Designing an antibody against Psychrobacter arcticus BamE

A tyrosine on a beta strand is the only aromatic residue in a site made of strands, loops and short stretches of helix. It belongs to our target, the outer membrane protein assembly factor BamE of Psychrobacter arcticus, and the binder is an antibody Fv.

The target sequence is: SVYKIDLPQGTPITQTQAQKLQVGMNQNQVLYILGSPAIRDTLEPNRWDYIYDYQAGTEARRKGIADVKNASQHLKVYFDNNGIVTGIQGLESLPK

The starting design is: VH: QITLKESGPTLVKPTQTLTLTCTVSGFSLTDYAVHWIRQPPGKALEWLGVITGFDFKRYNAAFMSRLTITKDNSKNQVVLTMNNMDPVDTATYYCARSSPQSNYLEYWGQGTLVTVSS VL: DIQMTQSPSSLSASVGDRVTITCKASQDIGDFLAWYQQKPGKAPKLLIYDADTRATGVPDRFSGSGYGTDFTFTISSLQPEDIATYFCQQYFRLPATFGQGTKLEIK

Predicted starting complex, target first:
Amino acid sequence: SVYKIDLPQGTPITQTQAQKLQVGMNQNQVLYILGSPAIRDTLEPNRWDYIYDYQAGTEARRKGIADVKNASQHLKVYFDNNGIVTGIQGLESLPK
Amino acid sequence: QITLKESGPTLVKPTQTLTLTCTVSGFSLTDYAVHWIRQPPGKALEWLGVITGFDFKRYNAAFMSRLTITKDNSKNQVVLTMNNMDPVDTATYYCARSSPQSNYLEYWGQGTLVTVSS
Amino acid sequence: DIQMTQSPSSLSASVGDRVTITCKASQDIGDFLAWYQQKPGKAPKLLIYDADTRATGVPDRFSGSGYGTDFTFTISSLQPEDIATYFCQQYFRLPATFGQGTKLEIK
């Protein structure tokens, strides 16, 4: 059967932290500000995804903990072919 | 309250250098990117270049050999310099602001028509 | 560079009509697409960004959709003040590039 699990990720990125990202930054600057991304999609090689999403797993459901909102926090950072940021999306999904 | 205003000469002779100044108000040039865009009469908009709050610059390759963008944060000014002007460079020149996170153009200056003629 | 091709180049319609303008990108740009309105003698005004999000203060009759390479801009009920030229812009890559525009006239 399929079950949901908590994604391992460090301290959630805040809106204030992510607002330091700007178009024109390189990958090392993004790593300095945000750390390593949780997911690198091979079908989207120029996009880094920072996901902090609590989903009730089998243990949480057994304890009666309700599911947290789906896709609650998802920041996308897009790069050109030279590793320069061209766009940042999903800031509004992050905790203030 | 956010404004951008282009100023500079409206008539330039071929081979001369164009210098346009974008004076901004209501925001800090250390926080936002400013772009230069031009529109030849009756034609599509052409993106020329950008300078960001942290001084990253990018120029359109078609113009980069004769184009420079600089800024003075304390004077709220962004300056476009374009060498070796030609009559085909006749256009309305705009400066515009984008957010730090995306390159769509939120606020535009009124534009200034620059005519290049011999 | 990413080329943006708009169609139609001009369009004549009556007040109250539904108007549709399309924009095609030469490569996948995700939803990094904006629509602008430019009235004669004026600077462009941002209407739609991220393909489908209305800018602040833009009337509900303006909408956008699309993802990837094919994008649509719609005016649900044309008003007399909507006489303008409309442009798309991609911002997935620099240089930013614009469609050639669609001139909209009222019959």
């Amino acid at each position: 059967s399929v079950y949901k699990i908590d994604l391992p990720q460090g301290t959630p990125i805040t809106q204030t932290q992510a607002q330091k990202l700007q178009v024109g930054m390189n990958q090392n600057q993004v790593l300095y500000i945000l750390g390593s991304p949780a997911i690198r999609d091979t079908l989207e090689p120029n996009r880094w995804d920072y996901i902090y999403d609590y989903q009730a797993g089998t243990e949480a459901r057994r304890k009666g903990i309700a599911d947290v909102k789906n896709a609650s926090q998802h920041l996308k950072v897009y790069f050109d072919n030279n590793g320069i940021v061209t766009g940042i999306q999903g800031l509004e999904s992050l905790p203030k | 309250q956010i404004t951008l205003k282009e100023s500079g000469p409206t008539l330039v002779k071929p081979t001369q250098t164009l210098t346009l100044t974008c004076t901004v108000s209501g925001f800090s040039l250390t926080d936002y990117a400013v772009h230069w865009i031009r529109q030849p009469p009756g034609k599509a908009l052409e993106w020329l270049g950008v300078i960001t709050g942290f001084d990253f610059k990018r120029y359109n390759a078609a113009f980069m050999s004769r184009l420079t963008i600089t800024k003075d944060n304390s004077k709220n000014q962004v300056v476009l310099t374009m060498n070796n002007m030609d009559p085909v460079d006749t256009a309305t020149y705009y400066c515009a602001r984008s957010s730090p996170q995306s390159n769509y153009l939120e606020y535009w200056g009124q534009g200034t028509l620059v005519t290049v003629s011999s | 560079d990413i080329q943006m091709t708009q169609s139609p180049s001009s369009l004549s319609a009556s007040v109250g009509d539904r108007v549709t303008i399309t924009c095609k990108a030469s490569q996948d740009i995700g939803d990094f697409l904006a629509w602008y309105q430019q009235k004669p003698g004026k600077a462009p005004k941002l209407l739609i960004y991220d393909a489908d999000t209305r800018a602040t203060g833009v009337p509900d009759r303006f909408s956008g959709s699309g993802y990837g390479t094919d994008f649509t801009f719609t005016i649900s009920s044309l008003q007399p003040e909507d006489i303008a030229t409309y442009f798309c812009q991609q911002y997935f890559r620099l240089p930013a590039t614009f469609g050639q525009g669609t001139k909209l006239e009222i019959k």

Numbering runs sequentially along each chain and follows no antibody scheme. Every structure and change in binding described here is predicted, not measured.

At the start, heavy-chain Phe54 and Pro100 lie along the target loop from Gln22 to Met25, and heavy-chain Gln101 pairs backbones with target Ile88. Heavy-chain Arg58 forms a salt bridge with target Asp80, while light-chain Phe32 rests on that tyrosine, target Tyr78.

In the first trial, heavy-chain Phe56Tyr/Pro100Arg/Asn103Leu with light-chain Gly30Asp is expected to improve binding. Tyr56 keeps the ring's contact with target Ile84 and adds a hydroxyl that hydrogen-bonds to target Asp80 and Asn82. Arg100 bonds to target Gln22, which proline only lay against. Leu103 covers target Val23 and Thr86, which asparagine merely grazed, and Asp30 bonds to target Tyr78, beyond glycine's reach. Any of these could help, and all four are carried forward.

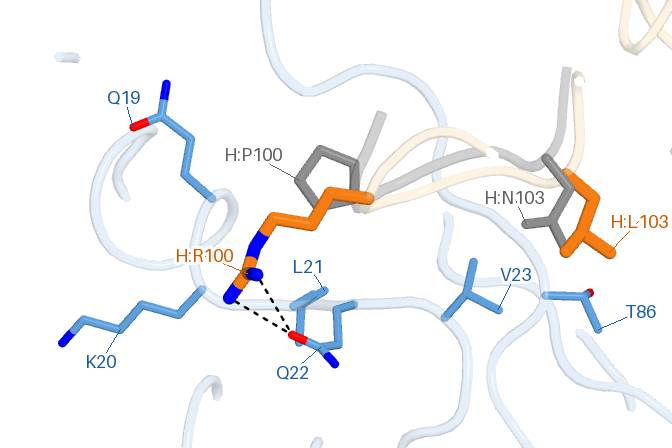
Heavy-chain Pro100Arg/Asn103Leu near target Gln22, Val23 and Thr86, with old side chains gray, new ones orange and target residues blue. The close-ups each come from a single predicted structure, whose polar contacts are dashed; only those that persist from model to model count as bonds in the text.

After heavy-chain Phe54Leu/Arg100Lys/Gln101Thr with light-chain Asp31Asn, predicted affinity is about level with the best design so far. Leu54 covers less of the target, Lys100 drops the hydrogen bond to target Gln22, and Thr101 gives up bonds to the backbone of target Ala18 and Leu21 while gaining contact with Leu91. Asn31 bonds to target Gln89 as aspartate did. The contacts do not explain why the losses cost so little, and nothing is kept.

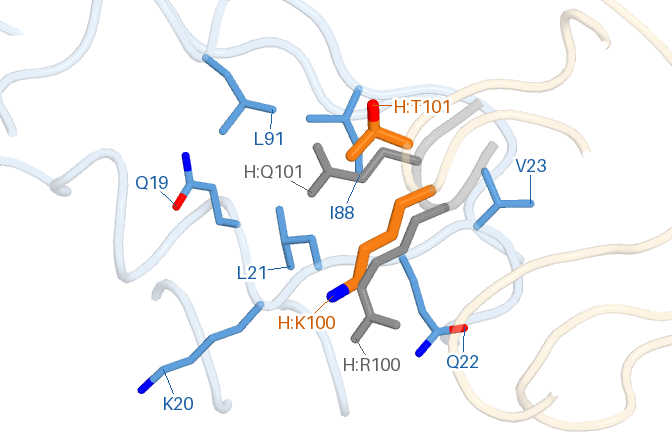
Heavy-chain Arg100Lys/Gln101Thr near target Leu21, Gln22, Ile88 and Leu91.

Once heavy-chain Gln101Arg/Ser102Asn is in place, the antibody is predicted to bind more tightly. Arg101 bonds to the target backbone at Gln19 instead of Ala18 and Leu21, and lays its long side chain across target Gln19, Leu21, Ile88 and Leu91. Where serine hardly reached the surface, Asn102 meets target Gly87 and bonds to the backbone of Ile88. Together they probably brace the loop between helix and strand, and both stay.

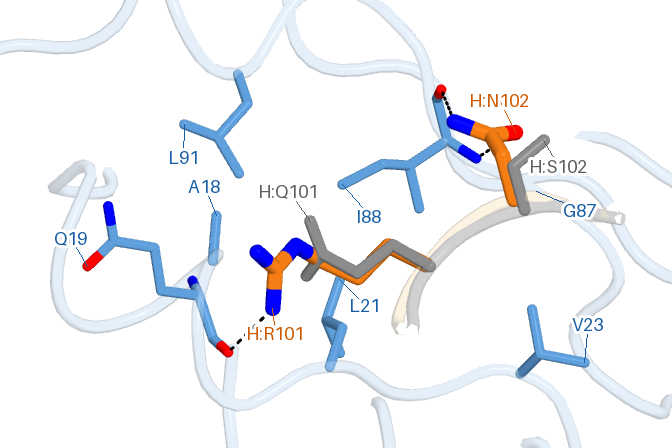
Heavy-chain Gln101Arg/Ser102Asn near target Gln19, Gly87 and Ile88.

Assuming the binder acquires heavy-chain Phe54Lys/Arg100Pro, the modelled complex is slightly less stable. Lys54 loses the ring's contacts with target Gln22 and Gln29. Pro100 preserves the backbone bond to target Val23 but also leaves Gln22. Uncovering that glutamine may be the cost, and the pair is dropped.

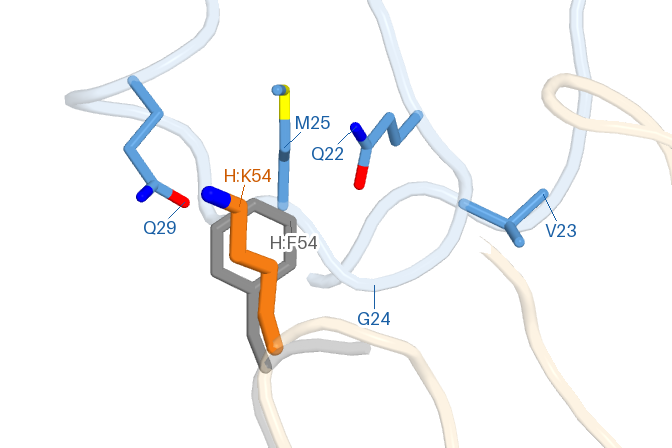
Heavy-chain Phe54Lys near target Gln22, Met25 and Gln29.

Light-chain Asp31Asn/Phe32Met is expected to improve binding slightly. Asn31 still bonds to target Gln89, and Met32 lies on target Tyr78 and Gln89 as the ring did. The small gain may be indirect, since heavy-chain Arg101 now bonds to the backbone of target Leu21, and heavy-chain Asn102 to target Gln89. Both replacements join the best design so far.

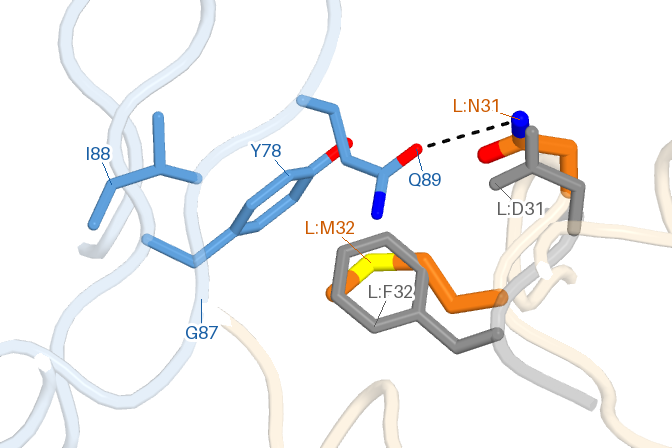
Light-chain Asp31Asn/Phe32Met near target Tyr78 and Gln89.

After heavy-chain Asn102Gly/Leu103Phe, the binder shows a predicted loss in affinity. Glycine has no side chain to replace asparagine's bonds to target Ile88 and Gln89, whereas Phe103 covers target Val23 and Thr86 much as leucine did. The missing amide seems the likelier cause, and neither is kept.

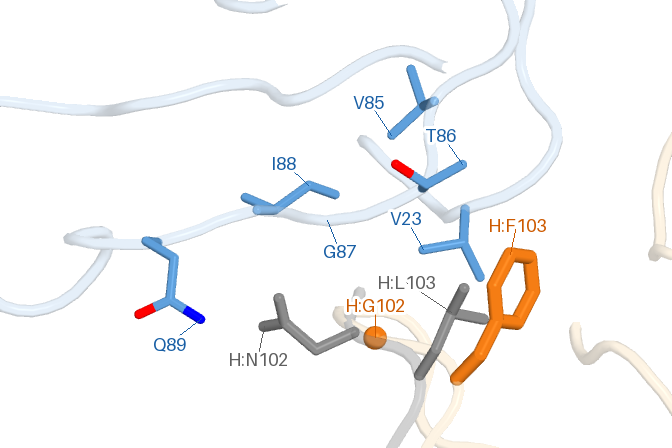
Heavy-chain Asn102Gly/Leu103Phe near target Val23, Thr86, Ile88 and Gln89.

Once heavy-chain Phe54Ile/Arg101Thr is introduced, computed binding is looser. Ile54 leaves target Gln22. Thr101 holds on to target Ile88 but loses Gln19, Leu21 and Leu91, so the position spans much less of the site. The pair is set aside.

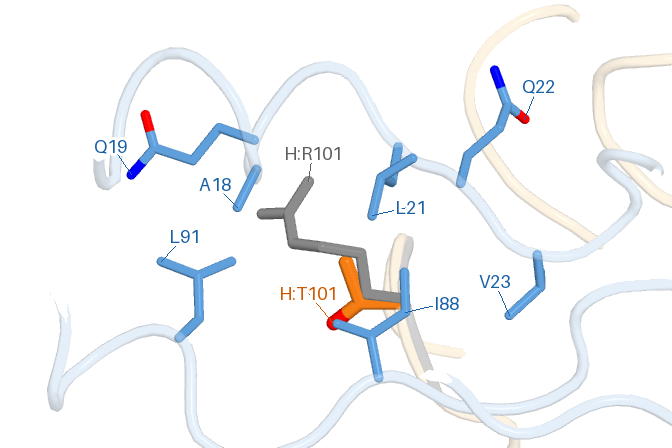
Heavy-chain Arg101Thr near target Gln19, Leu21, Ile88 and Leu91.

With heavy-chain Phe54Arg and light-chain Asn31Thr, the complex is predicted to be about as stable as before. Of the ring's partners, Arg54 retains only target Met25, while the hydroxyl of Thr31 maintains the bond to target Gln89. The ring appears dispensable, but the best design so far stands.

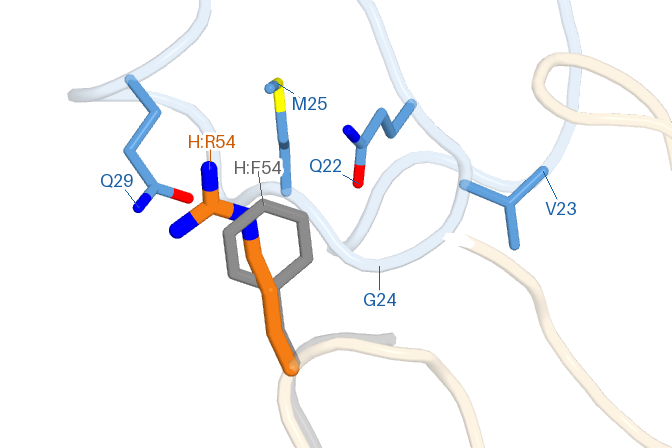
Heavy-chain Phe54Arg near target Gln22, Gly24 and Met25.

Heavy-chain Asn102Thr with light-chain Met32Gln is expected to weaken binding greatly. Gln32 retains methionine's contacts and even adds a bond to target Gln89. Thr102, however, only skims the surface, losing the bonds to target Ile88 and Gln89. This suggests that polarity without asparagine's shape is insufficient, though a polar residue at light-chain 32 may also hurt. Both are discarded.

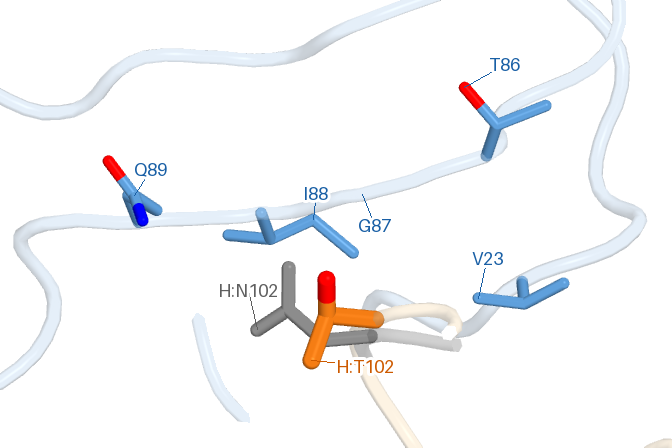
Heavy-chain Asn102Thr near target Gly87, Ile88 and Gln89.

After heavy-chain Leu103Asn with light-chain Asp30Gly, predicted affinity is roughly unchanged. Asn103 exchanges leucine's packing for a bond to the backbone of target Thr86. Gly30 forfeits salt bridges to target Arg47 and Lys76 and the bond to Tyr78. Perhaps those charged contacts barely repay the cost of shedding water, or the new bond compensates. Leu103 and Asp30 remain.

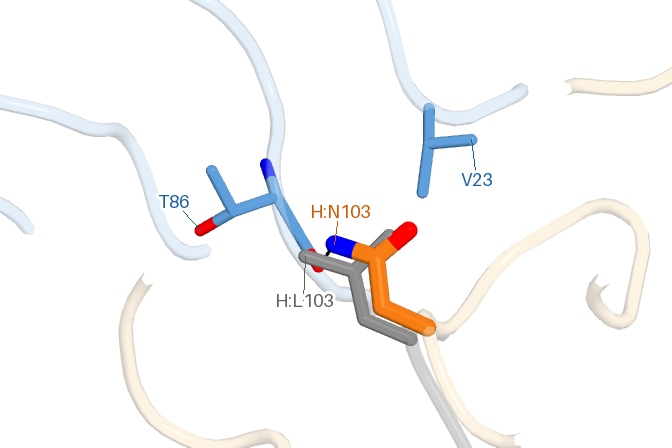
Heavy-chain Leu103Asn near target Val23 and Thr86.

Once it carries heavy-chain Phe54Val and light-chain Asn31Thr, the antibody is modelled to bind much as before. Valine, though smaller than the ring, still touches target Gln22, Gly24 and Met25, and Thr31 again bonds to target Gln89. Both positions look tolerant, but neither replacement is taken up.

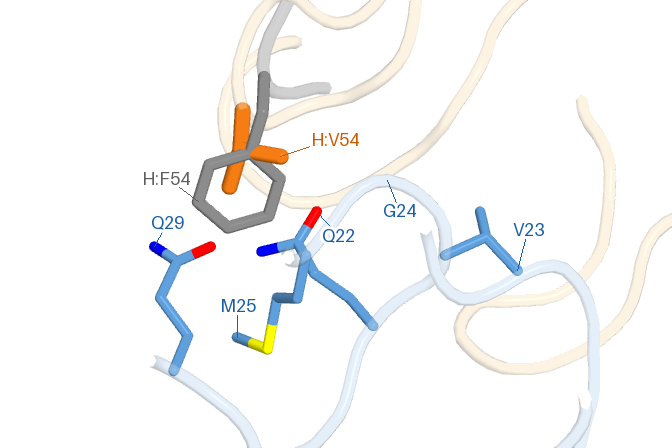
Heavy-chain Phe54Val near target Gln22, Gly24 and Met25.

Assuming the binder acquires heavy-chain Phe54His/Arg101Met and light-chain Met32Trp/Tyr91His, the predicted complex is less stable. Met101 reproduces most of arginine's packing, but its side chain cannot donate hydrogen bonds to target Gln19 and Leu21. His54 trades contact with target Gly24 for a bond to Gln22, Trp32 adds target Gly87, and His91 loses a marginal contact with target Gln89. Packing alone may not suffice at heavy-chain 101, although the replacements cannot be separated. None is kept.

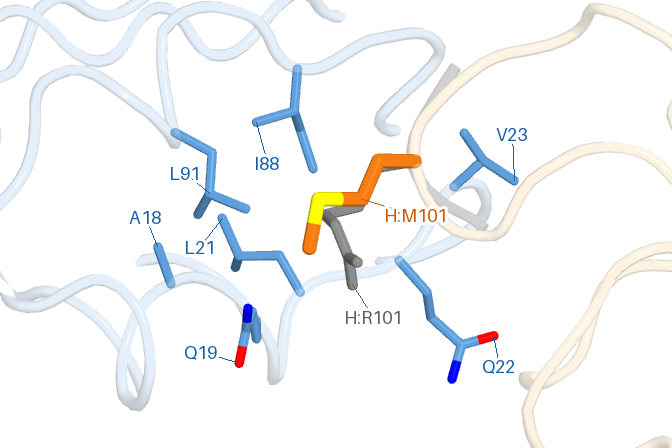
Heavy-chain Arg101Met near target Gln19, Leu21, Ile88 and Leu91.

Light-chain Asn31His/Met32Phe is expected to weaken binding. His31 keeps the bond to target Gln89, while Phe32 stays on target Tyr78 but exchanges Gln89 for Ile88. Further off, heavy-chain Arg100 leaves target Gln22 and heavy-chain Arg101 loses its bond to target Leu21. Adjacent rings may disturb how the antibody sits, and the pair is dropped.

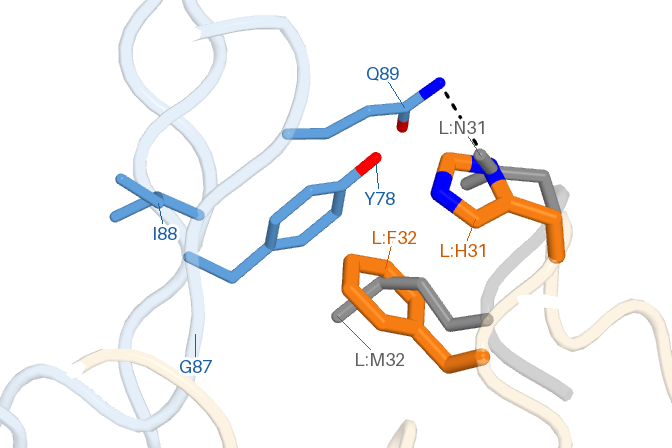
Light-chain Asn31His/Met32Phe near target Tyr78, Ile88 and Gln89.

After heavy-chain Arg100Ser/Arg101Asn/Asn102Leu with light-chain Met32Phe, computed affinity falls sharply. Ser100 loses target Gln22, Asn101 loses target Gln19, and Leu102, similar in size to asparagine but nonpolar, loses the bonds to target Ile88 and Gln89. Phe32 adds contact with target Gly87. The antibody shifts on the target, plausibly because so much of the heavy-chain loop lets go together, and the set is discarded.

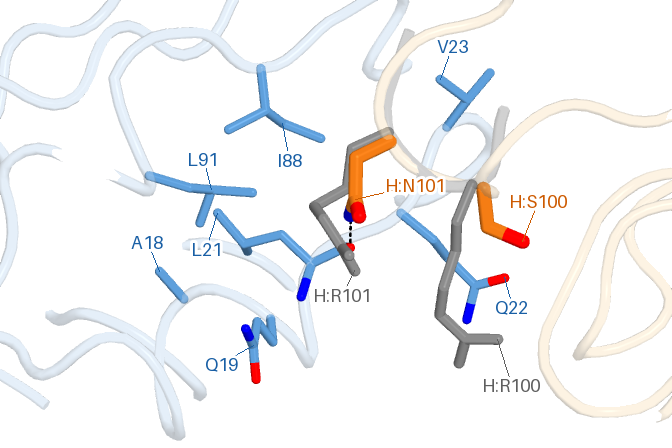
Heavy-chain Arg100Ser/Arg101Asn near target Gln19, Leu21 and Gln22.

Once heavy-chain Arg58Lys/Arg101Thr is made, the antibody is predicted to bind more loosely. Lys58 keeps the charge but loses the salt bridge to target Asp80, which suggests that arginine's reach matters. Thr101 again touches only target Ile88. Both arginines remain.

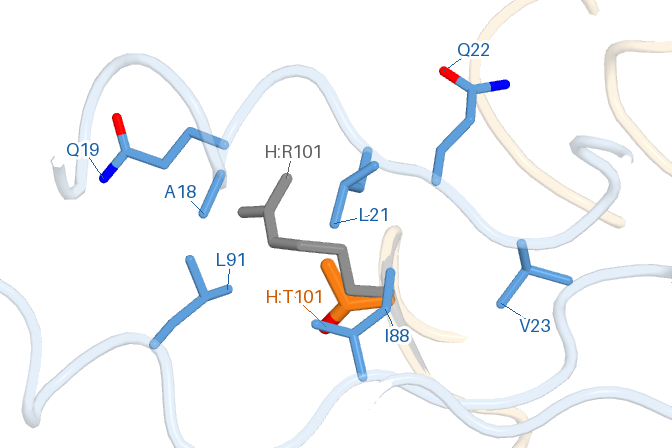
Heavy-chain Arg101Thr beside target Gln19, Leu21 and Ile88.

Given heavy-chain Arg58Lys/Arg100Lys/Arg101Thr and light-chain Asp30Glu, the modelled complex is slightly less stable than the best design so far. The losses at heavy-chain 58 and 101 recur, and Lys100 drops the bond to target Gln22. Glu30 keeps aspartate's partners and adds packing against target Tyr78. It also nears the like charge of target Glu44, which gains a salt bridge with light-chain Arg93. The added contacts may soften the loss, but nothing is carried forward.

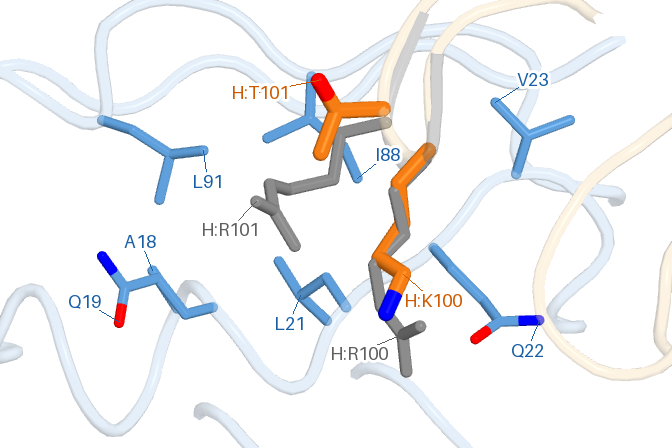
Heavy-chain Arg100Lys/Arg101Thr near target Gln19, Gln22 and Ile88.

Heavy-chain Phe54Leu/Arg100Thr/Arg101Thr/Asn102His is expected to weaken binding severely. Leu54 leaves target Gly24 and Met25, and Thr100 bonds to the backbone of target Leu21 instead of to Gln22. Thr101 loses even the backbone pairing with target Ile88, while His102 bonds to that residue but no longer to target Gln89. The loop probably fits the strand poorly, and the set is rejected.

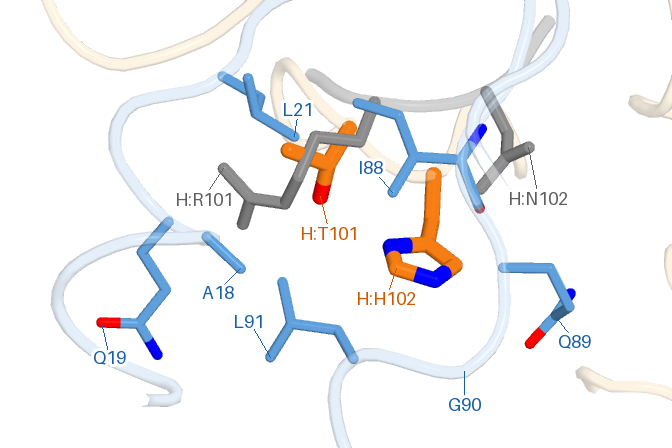
Heavy-chain Arg101Thr/Asn102His near target Ile88, Gln89 and Leu91.

After heavy-chain Arg100Asn with light-chain Asn31Gln, predicted affinity is lower. Asn100 still lies against target Gln22 but no longer bonds to it, and the longer amide of Gln31 loses the bond to target Gln89. Both remain polar, so geometry is the likely problem, and neither is kept.

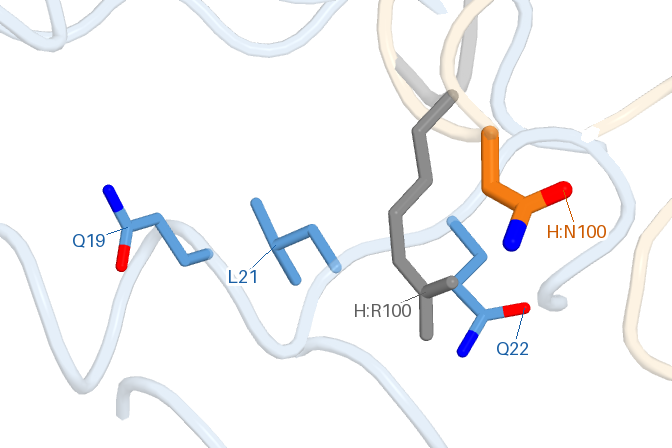
Heavy-chain Arg100Asn near target Gln19, Leu21 and Gln22.

The best design overall comes from the fifth trial and is predicted to bind far better than the start, with a confidently modelled interface. It carries heavy-chain Phe56Tyr/Pro100Arg/Gln101Arg/Ser102Asn/Asn103Leu and light-chain Gly30Asp/Asp31Asn/Phe32Met.

Its sequence is: VH: QITLKESGPTLVKPTQTLTLTCTVSGFSLTDYAVHWIRQPPGKALEWLGVITGFDYKRYNAAFMSRLTITKDNSKNQVVLTMNNMDPVDTATYYCARSSRRNLYLEYWGQGTLVTVSS VL: DIQMTQSPSSLSASVGDRVTITCKASQDIDNMLAWYQQKPGKAPKLLIYDADTRATGVPDRFSGSGYGTDFTFTISSLQPEDIATYFCQQYFRLPATFGQGTKLEIK

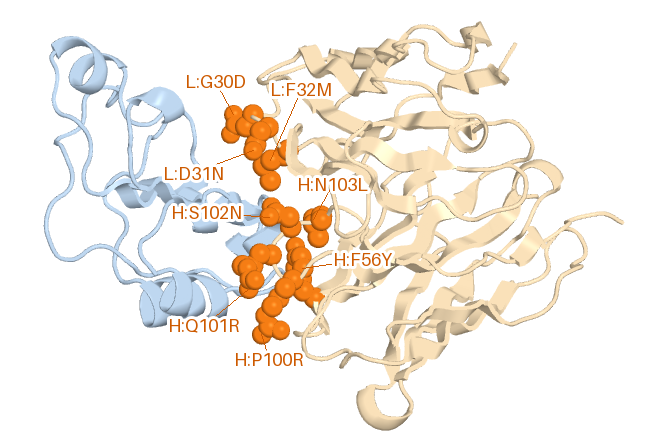
The whole final complex, with the target pale blue, the binder pale orange and side chains that differ from the start as orange spheres.

The predictions favor an interface built around heavy-chain 100 to 102, whose backbone pairs with target Val23 and Ile88. They prefer arginine at 101, which both packs and donates bonds to the target backbone, and asparagine at 102, which links target Ile88 and Gln89. Every trial that removes either fares worse, and all the largest losses involve Asn102, although no replacement is tested alone.

Around this core, they favor heavy-chain Arg100 on target Gln22, heavy-chain Tyr56 and Arg58 at target Asp80, a small polar side chain at light-chain 31 for target Gln89, and flexible methionine at light-chain 32 against target Tyr78. Heavy-chain 54 and 103 and light-chain 30 appear more forgiving. The changes they discourage are shortening heavy-chain Arg101, giving up the amide of heavy-chain Asn102, substituting lysine for heavy-chain Arg58, and placing rings side by side at light-chain 31 and 32.